Designing a minibinder against a Caudoviricetes DRBM domain-containing protein

The target, a DRBM domain-containing protein from Caudoviricetes, possibly a single domain of it: MTRNGGTMSELAWRDHETSSVAFIERDHGMVRVTVTGPDRYADCWVAEAELLDEDFRQVKFSGLLNGGSSREAAKNVAAKHALAKVADS

The starting binder, 92 residues long: MSEELVKKIKELARELMKKKGVSNVSIMVAEQPNAEGKEEKRVYIFDKDNKNILYLIYKDIDGNWKLDIFKNGDFIEELPVEDEELKELLDQ

Predicted structure:
Amino acid sequence: MTRNGGTMSELAWRDHETSSVAFIERDHGMVRVTVTGPDRYADCWVAEAELLDEDFRQVKFSGLLNGGSSREAAKNVAAKHALAKVADS
Amino acid sequence: MSEELVKKIKELARELMKKKGVSNVSIMVAEQPNAEGKEEKRVYIFDKDNKNILYLIYKDIDGNWKLDIFKNGDFIEELPVEDEELKELLDQ
């Protein structure tokens, strides 16, 4: 049975040709989650998370993971990691 | 971004990692918009011998190029990028 409309871990992704970006709101600022796809030089997607302050300025990168072999796999890995980090903070 | 530029960036990044004792890497160069909407380069470095370690070269908000280290997805350490030629290529 498939879940209609996505899961709790699913974010509002904005897709570009070789990447996808989503944002997670925090009490003080946001997390920008980005997955970046391979070009002919790399074998996998990469998933990253950035902490942004209340003015959308980067504070630091809080996460970087191998996103696997597809955009959707990378989105799932990225979302799981970023949401867990936000919940634990 | 030209293929020649990407190759040179990867070559210098590979040499930088070799100096740190990480010789078996896969490297991806991408461009991402910064806070002002300007495209900026990022370099993702995958340690093929230790798949739980990844590196990121990016330009911080102060305009300084940094090398960040991640283990099991989590930030560990941030170092400055010292290679002036690499920084010049990244700033193109």
């Amino acid at each position: 049975m498939t879940r209609n409309g996505g899961t709790m871990s699913e974010l509002a992704w904005r897709d570009h040709e070789t990447s996808s970006v989503a944002f997670i709101e925090r009490d003080h600022g946001m997390v920008r989650v980005t997955v970046t796809g391979p070009d002919r030089y790399a074998d996998c997607w990469v998933a990253e998370a950035e902490l942004l302050d209340e003015d959308f300025r980067q504070v630091k990168f809080s996460g970087l993971l191998n996103g696997g072999s597809s955009r959707e796999a990378a989105k799932n890995v990225a979302a799981k990691h970023a949401l867990a980090k936000v919940a634990d903070s | 971004m030209s293929e020649e530029l990407v190759k040179k960036i990867k070559e210098l990044a590979r040499e930088l990692m070799k100096k740190k004792g990480v010789s078996n890497v896969s490297i991806m160069v991408a461009e991402q918009p910064n806070a002002e909407g300007k495209e900026e380069k990022r370099v993702y470095i995958f340690d093929k011998d230790n798949k739980n370690i990844l590196y990121l070269i990016y330009k911080d908000i102060d305009g300084n190029w940094k090398l960040d280290i991640f283990k099991n997805g989590d930030f560990i350490e941030e170092l400055p990028v010292e290679d002036e030629e690499l920084k010049e290529l990244l700033d193109q």

The site lay mainly on the target's β-strands, where Val46, Phe61, Leu64 and Leu65 offered a hydrophobic surface. Charged target residues accompanied them, including Arg32, Glu48 and Glu50 on strands, Arg40 in a loop and Lys85 on a helix. All effects on binding, like the structures themselves, were computed rather than measured. Each trial modified the best design so far, called the reference.

1. The first trial combined p.Gln32Leu, p.Leu54Phe and p.Lys59Thr. Binder Gln32 had hydrogen-bonded to target Thr36, Leu54 had rested against target Leu64 and Leu65, and Lys59 had no stable partner. The set was predicted to be strongly deleterious. No reliable binding mode emerged, perhaps because phenylalanine crowded the target's leucines.

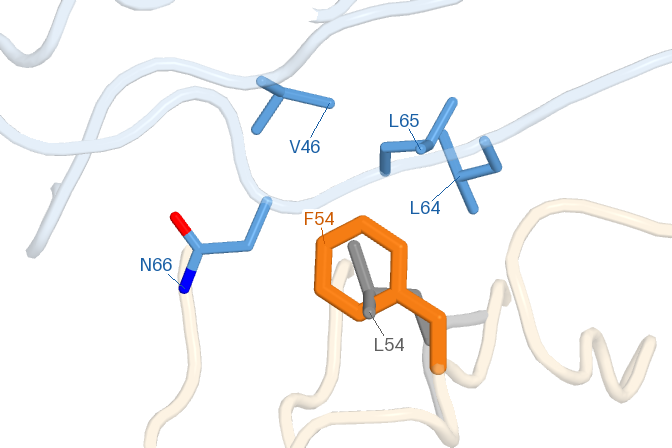
The p.Leu54Phe mutation near target Leu64 and Leu65, with the old side chain gray, the new one orange and target residues blue. Only one of the repeated predictions is pictured each time, with dashes for its possible hydrogen bonds; a bond that most other predictions lack is treated as absent in the text.

2. Next, p.Leu54Trp and p.Phe70His changed two binder residues that met target Leu64, with Phe70 also covering target Phe61 and Gly63. The prediction was strongly deleterious, and the binder could not be placed reliably. Tryptophan's bulk or histidine's polarity may have disrupted the hydrophobic fit.

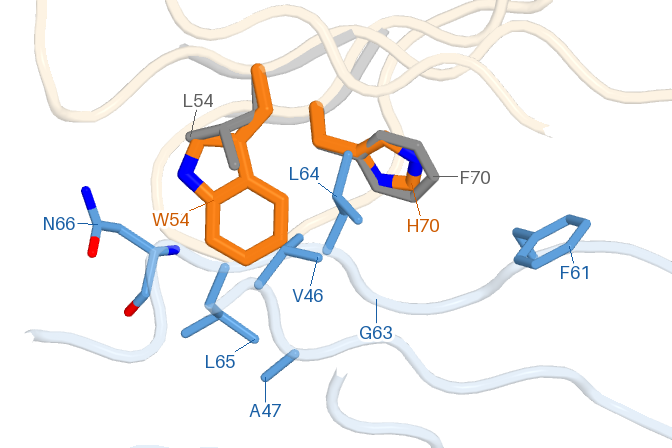
The p.Leu54Trp and p.Phe70His mutations, overlaid on the earlier pose near target Phe61, Leu64 and Leu65.

3. The mutations p.Asp68Pro and p.Asp74His removed two binder carboxylates. The first had grazed target Phe61, while the second had hydrogen-bonded to target His81 and formed a salt bridge with Lys85. This was predicted to be deleterious. Neither replacement held a contact, and losing the links to the target helix plausibly outweighed gains elsewhere.

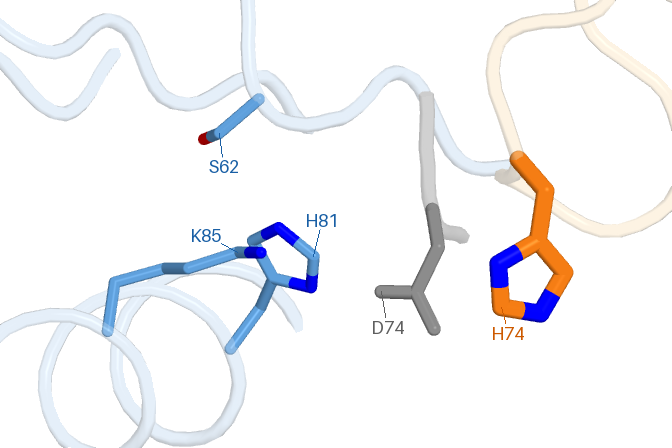
The p.Asp74His mutation beside target His81 and Lys85.

4. This trial joined p.Tyr44His, p.Leu54Asp and p.Leu56Ile. Binder Tyr44 had touched target Val46 and Leu64 and hydrogen-bonded to Glu48, while the leucines had covered target Leu64, Leu65 and Phe61. The trio was predicted to be strongly deleterious, leaving no dependable complex. Burying aspartate against leucines was one likely cost.

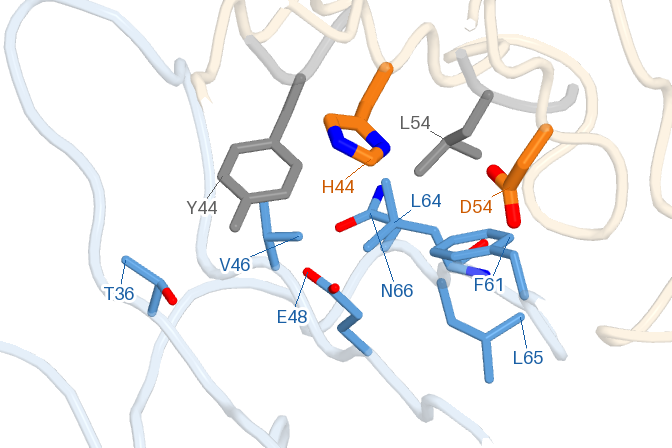
The p.Tyr44His and p.Leu54Asp mutations near target Val46, Glu48, Leu64 and Leu65.

5. Then came p.Ser26Glu, p.Arg42Glu and p.Leu56Phe. Binder Ser26 had brushed target Tyr41, Arg42 had formed salt bridges with target Glu48 and Glu50, and both Arg42 and Leu56 had met target Phe61. The predicted effect was strongly deleterious. Placement became uncertain, possibly because the reversed charge repelled the target's glutamates.

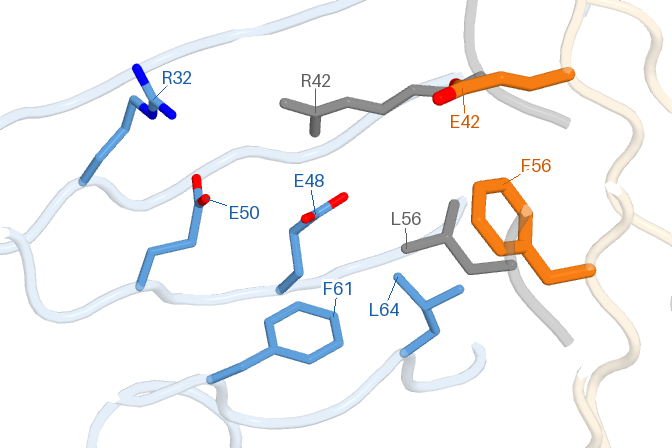
The p.Arg42Glu and p.Leu56Phe mutations near target Glu48, Glu50 and Phe61.

6. With p.Tyr44Phe and p.Phe75Pro, the binder shed a hydroxyl bonded to target Glu48 and a ring that skimmed target Phe61 and Ser62. The pair was predicted to be beneficial and became the reference. Binder Phe44 kept the packing against target Val46, Glu48 and Leu64, while Pro75 settled against target Ser62. The hydrogen bond appeared dispensable, although either mutation could have supplied the gain.

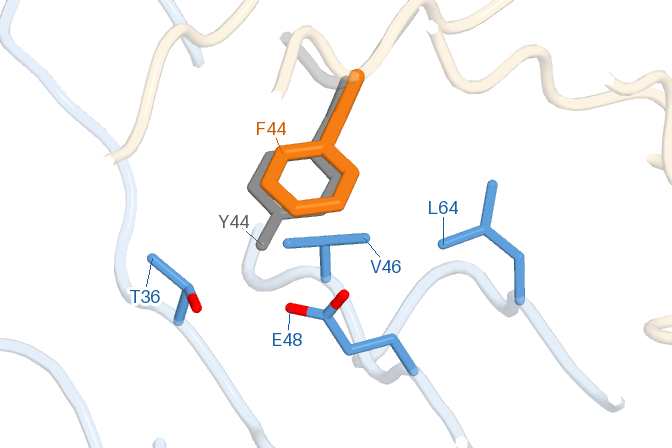
The p.Tyr44Phe mutation among target Val46, Glu48 and Leu64.

7. The next set was p.Lys48Glu, p.Phe70Tyr and p.Gly73Glu. Binder Lys48 had no stable partner, Phe70 had covered the hydrophobic patch, and the Gly73 backbone had hydrogen-bonded to target Leu64 and His81. These were predicted to be strongly deleterious, with no reliable pose. The glycine's loop may have had no room for a side chain.

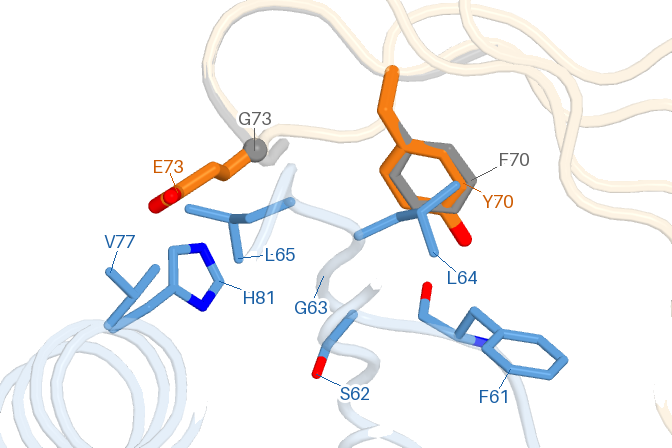
The p.Gly73Glu and p.Phe70Tyr mutations, overlaid on the earlier pose near target Phe61, Leu64 and His81.

8. Together, p.Arg42Ala, p.Tyr55Trp and p.Gly73Asp replaced the binder's salt-bridging arginine, a tyrosine grazing target Leu64 and the same loop glycine. The prediction was strongly deleterious. No convincing complex formed, which could reflect lost charge pairing, a strained loop or both.

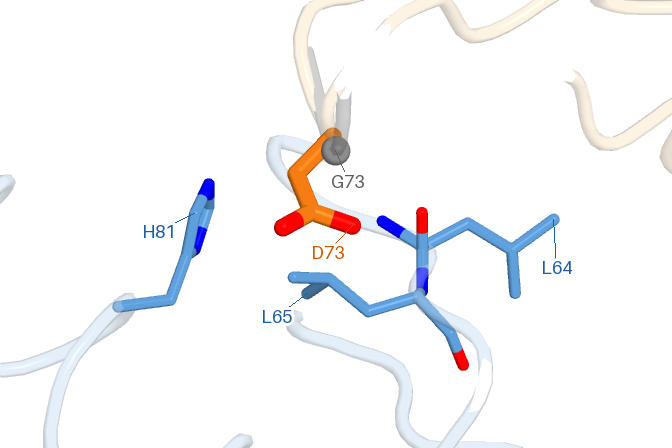
The p.Gly73Asp mutation, overlaid on the earlier pose near target Leu64 and His81.

9. In p.Arg42Glu and p.Lys59Gln, the binder arginine paired with target Glu48 and Glu50 changed alongside a lysine without stable contacts. This was predicted to be strongly deleterious. Binder Glu42 sat near target Glu48, the pose shifted, and binder Phe44 and Phe46 lost some packing. Charge repulsion was the likeliest cause.

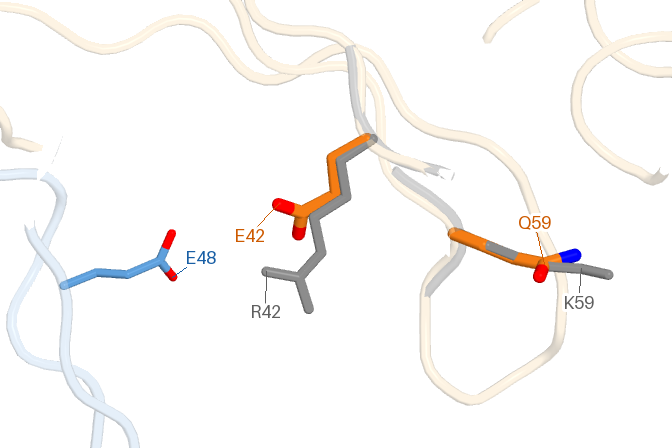
The p.Arg42Glu and p.Lys59Gln mutations with target Glu48, the old binder overlaid on the new pose.

10. Of the binder residues changed by p.Val6Ala, p.Gln32Val and p.Glu36Tyr, only Gln32 had reached the target, by now just brushing Thr34 and Glu48. The combination was predicted to be beneficial, and all three were kept. Binder Val32 grazed target Glu48, and Tyr36 grazed target Arg57. Elsewhere, binder Glu3, Pro33 and Ile61 picked up contacts with target Arg40, Arg32 and Arg57, respectively, suggesting an indirect improvement in fit.

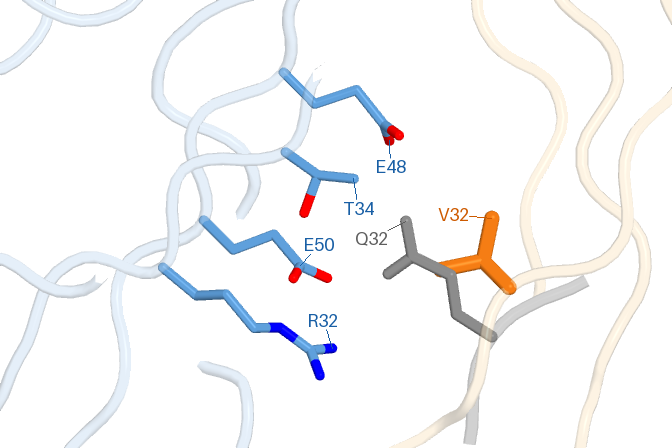
The p.Gln32Val mutation near target Thr34 and Glu48.

11. The mutations p.Lys51Glu and p.Pro80Glu altered a binder loop and strand at positions lacking stable target contacts. They were predicted to be beneficial and entered the reference. Neither glutamate engaged the target, and binder Arg42 lost its bridge to target Glu50, so the contacts did not explain the gain.

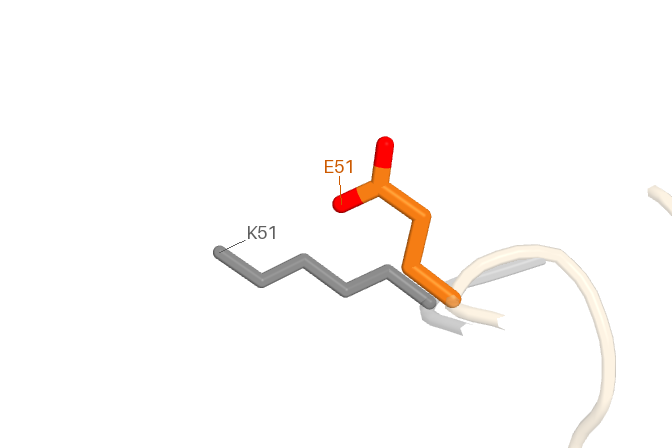
The p.Lys51Glu mutation, with no target residue close enough to draw.

12. Next were p.Glu3Phe and p.Pro75Ile. Binder Glu3, on the first helix, had paired with target Arg40, and Pro75 had rested on target Ser62. The predicted effect was strongly deleterious. The phenylalanine merely skimmed target Tyr41, and the isoleucine target Phe61 and Ser62. Losing the salt bridge or proline's close fit may have mattered.

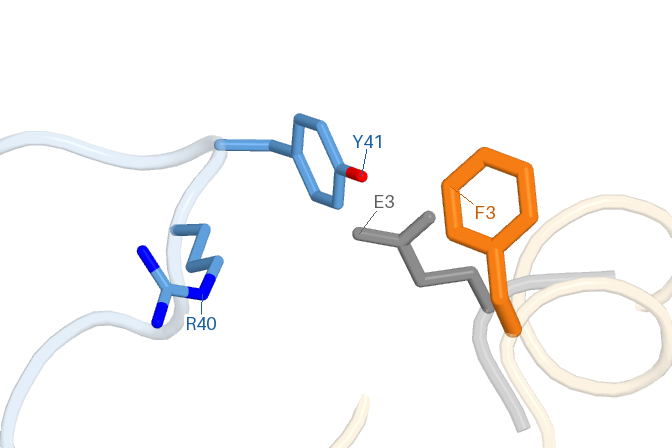
The p.Glu3Phe mutation beside target Arg40 and Tyr41.

13. This trial combined p.Ser26Tyr, p.Pro33Tyr and p.Tyr58Ser. Binder Ser26 had grazed target Asp43, the Pro33 backbone had bonded to target Arg32, and Tyr58 had covered target Gln58 and Phe61. The set was predicted to be deleterious. Binder Tyr26 met target Ala42 in place of binder Met28, Tyr33 kept the backbone bond, and Ser58 reached only target Phe61. Reduced coverage there possibly contributed.

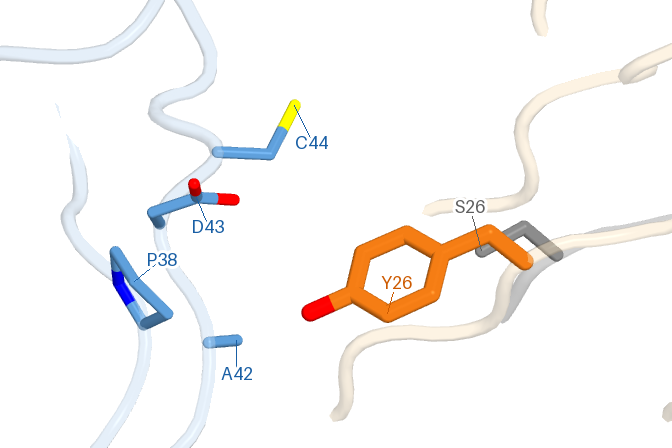
The p.Ser26Tyr mutation near target Ala42 and Asp43.

14. The pair p.Tyr36Gly and p.Phe44Tyr changed two binder rings, one brushing target Phe56 and Arg57, the other lying against target Thr36, Val46, Glu48 and Leu64. It was predicted to be deleterious. Binder Tyr44 regained its hydrogen bond to target Glu48, but binder Pro33 and Asn34 lost theirs to target Arg32, perhaps because glycine loosened the adjoining loop.

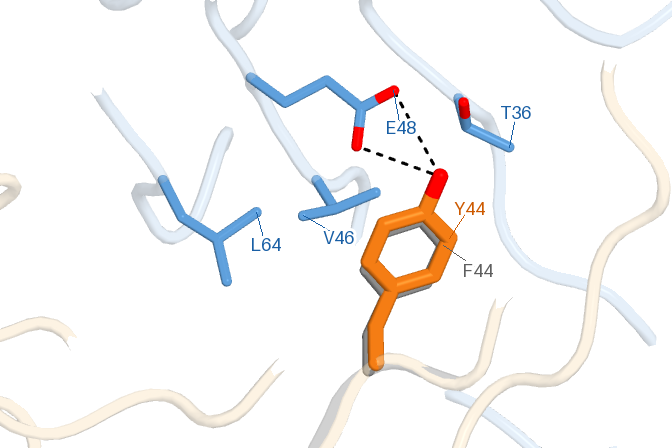
The p.Phe44Tyr mutation among target Thr36, Val46, Glu48 and Leu64.

15. Then came p.Val32Tyr and p.Tyr58Gly. Binder Val32 had lightly touched target Thr34, Thr36 and Glu48, while Tyr58 had lain over target Gln58 and Phe61. The prediction was strongly deleterious. Binder Tyr32 hydrogen-bonded to target Thr36 and Glu48, but Gly58 scarcely reached target Phe61, and the backbone bonds to target Arg32 vanished. Glycine may also have destabilized its strand.

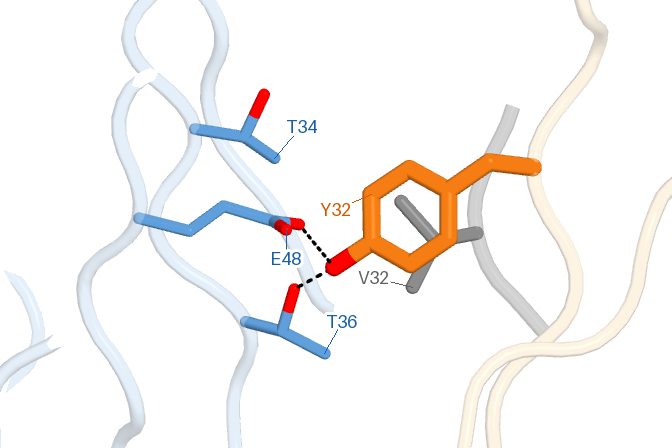
The p.Val32Tyr mutation near target Thr34, Thr36 and Glu48.

16. With p.Glu3Asp and p.Asp68Val, the binder's partner for target Arg40 was shortened and an aspartate skimming target Phe61 became hydrophobic. This was predicted to be strongly deleterious. Binder Asp3 kept the salt bridge, Val68 held no contact, and Phe44 lost target Thr36. These small changes left the size of the effect unexplained.

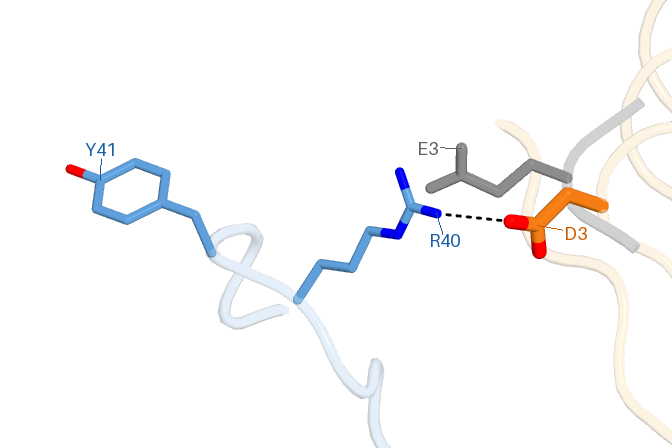
The p.Glu3Asp mutation beside target Arg40 and Tyr41.

17. The mutations p.Tyr58Pro and p.Gly73Thr replaced the binder ring covering target Gln58 and Phe61 and the glycine bonded to target Leu64 and His81. They were predicted to be strongly deleterious, and no reliable arrangement emerged. Either could have distorted the backbone, since proline interrupts strand hydrogen bonding and threonine disfavors many turns open to glycine.

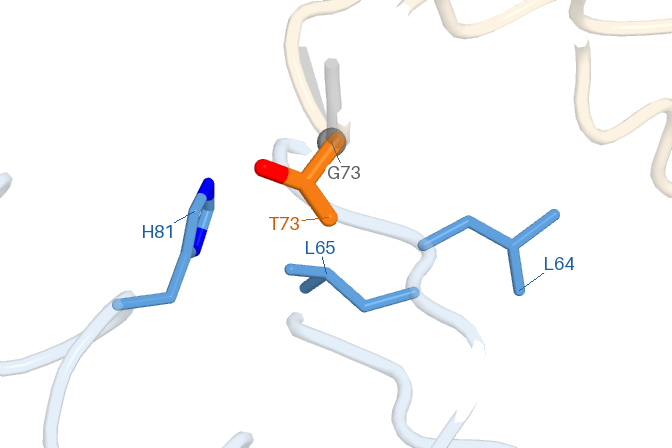
The p.Gly73Thr mutation, overlaid on the earlier pose near target Leu64 and His81.

18. This trial joined p.Glu3Leu, p.Asn34His and p.Phe44Gln. Binder Glu3 had paired with target Arg40, Asn34 had bonded to target Arg32, and Phe44 had spanned the strands around target Val46. The predicted effect was strongly deleterious. Binder Leu3 rested on target Arg40 and Tyr41, and His34 engaged target Arg32. Binder Gln44 bonded to target Glu48 but packed only against Val46, so lost aromatic coverage or charge pairing may have been responsible.

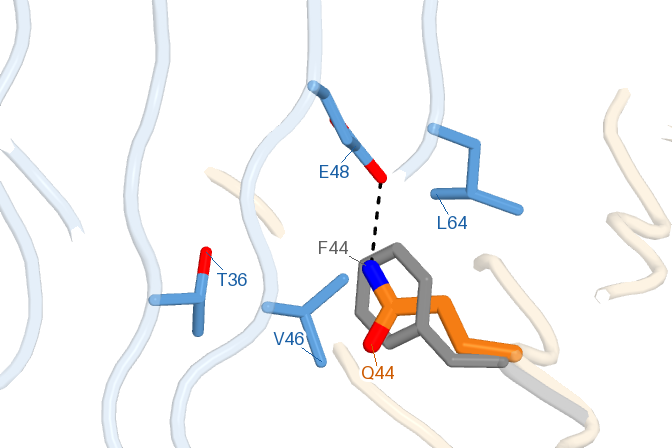
The p.Phe44Gln mutation among target Thr36, Val46, Glu48 and Leu64.

The best design overall came from trial 11: MSEELAKKIKELARELMKKKGVSNVSIMVAEVPNAYGKEEKRVFIFDKDNENILYLIYKDIDGNWKLDIFKNGDPIEELEVEDEELKELLDQ

It carried p.Val6Ala, p.Gln32Val, p.Glu36Tyr, p.Tyr44Phe, p.Lys51Glu, p.Phe75Pro and p.Pro80Glu. It was predicted to be far better than the start, with a confidently modelled interface.

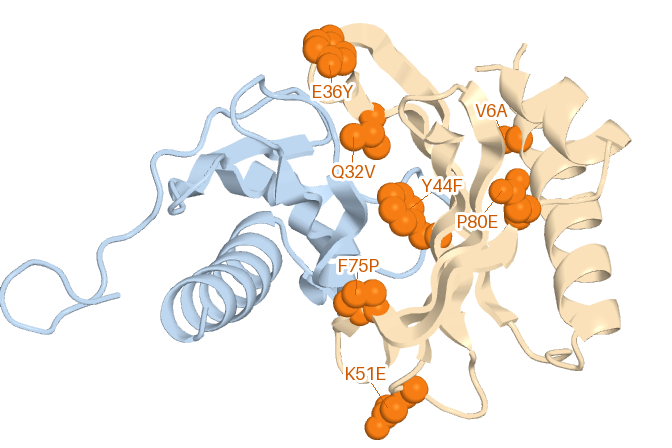
The final complex, with the target pale blue, the binder pale orange and side chains that differ from the start as orange spheres.

The predictions favored a hydrophobic binder face over target Val46, Phe61, Leu64 and Leu65, with phenylalanines at 44 and 70, leucines at 54 and 56, and tyrosine at 58. Binder Met28 and Phe46 extended this face but were never varied. Around it, the favored binder set Arg42 against target Glu48, Glu3 against target Arg40, Asp74 against target His81 and Lys85, and Pro75 against target Ser62. Backbone hydrogen bonds tied binder Gly73 to target Leu64 and His81, and binder Pro33 and Asn34 to target Arg32.

Because mutations always came in groups, these preferences remained inferences. The predictions argued most consistently against a negative charge at binder position 42, bulky or charged residues at 54, polar rings at 70, loss of the ring at 58 and replacement of Gly73. New hydrogen bonds did not rescue variants that also gave up packing.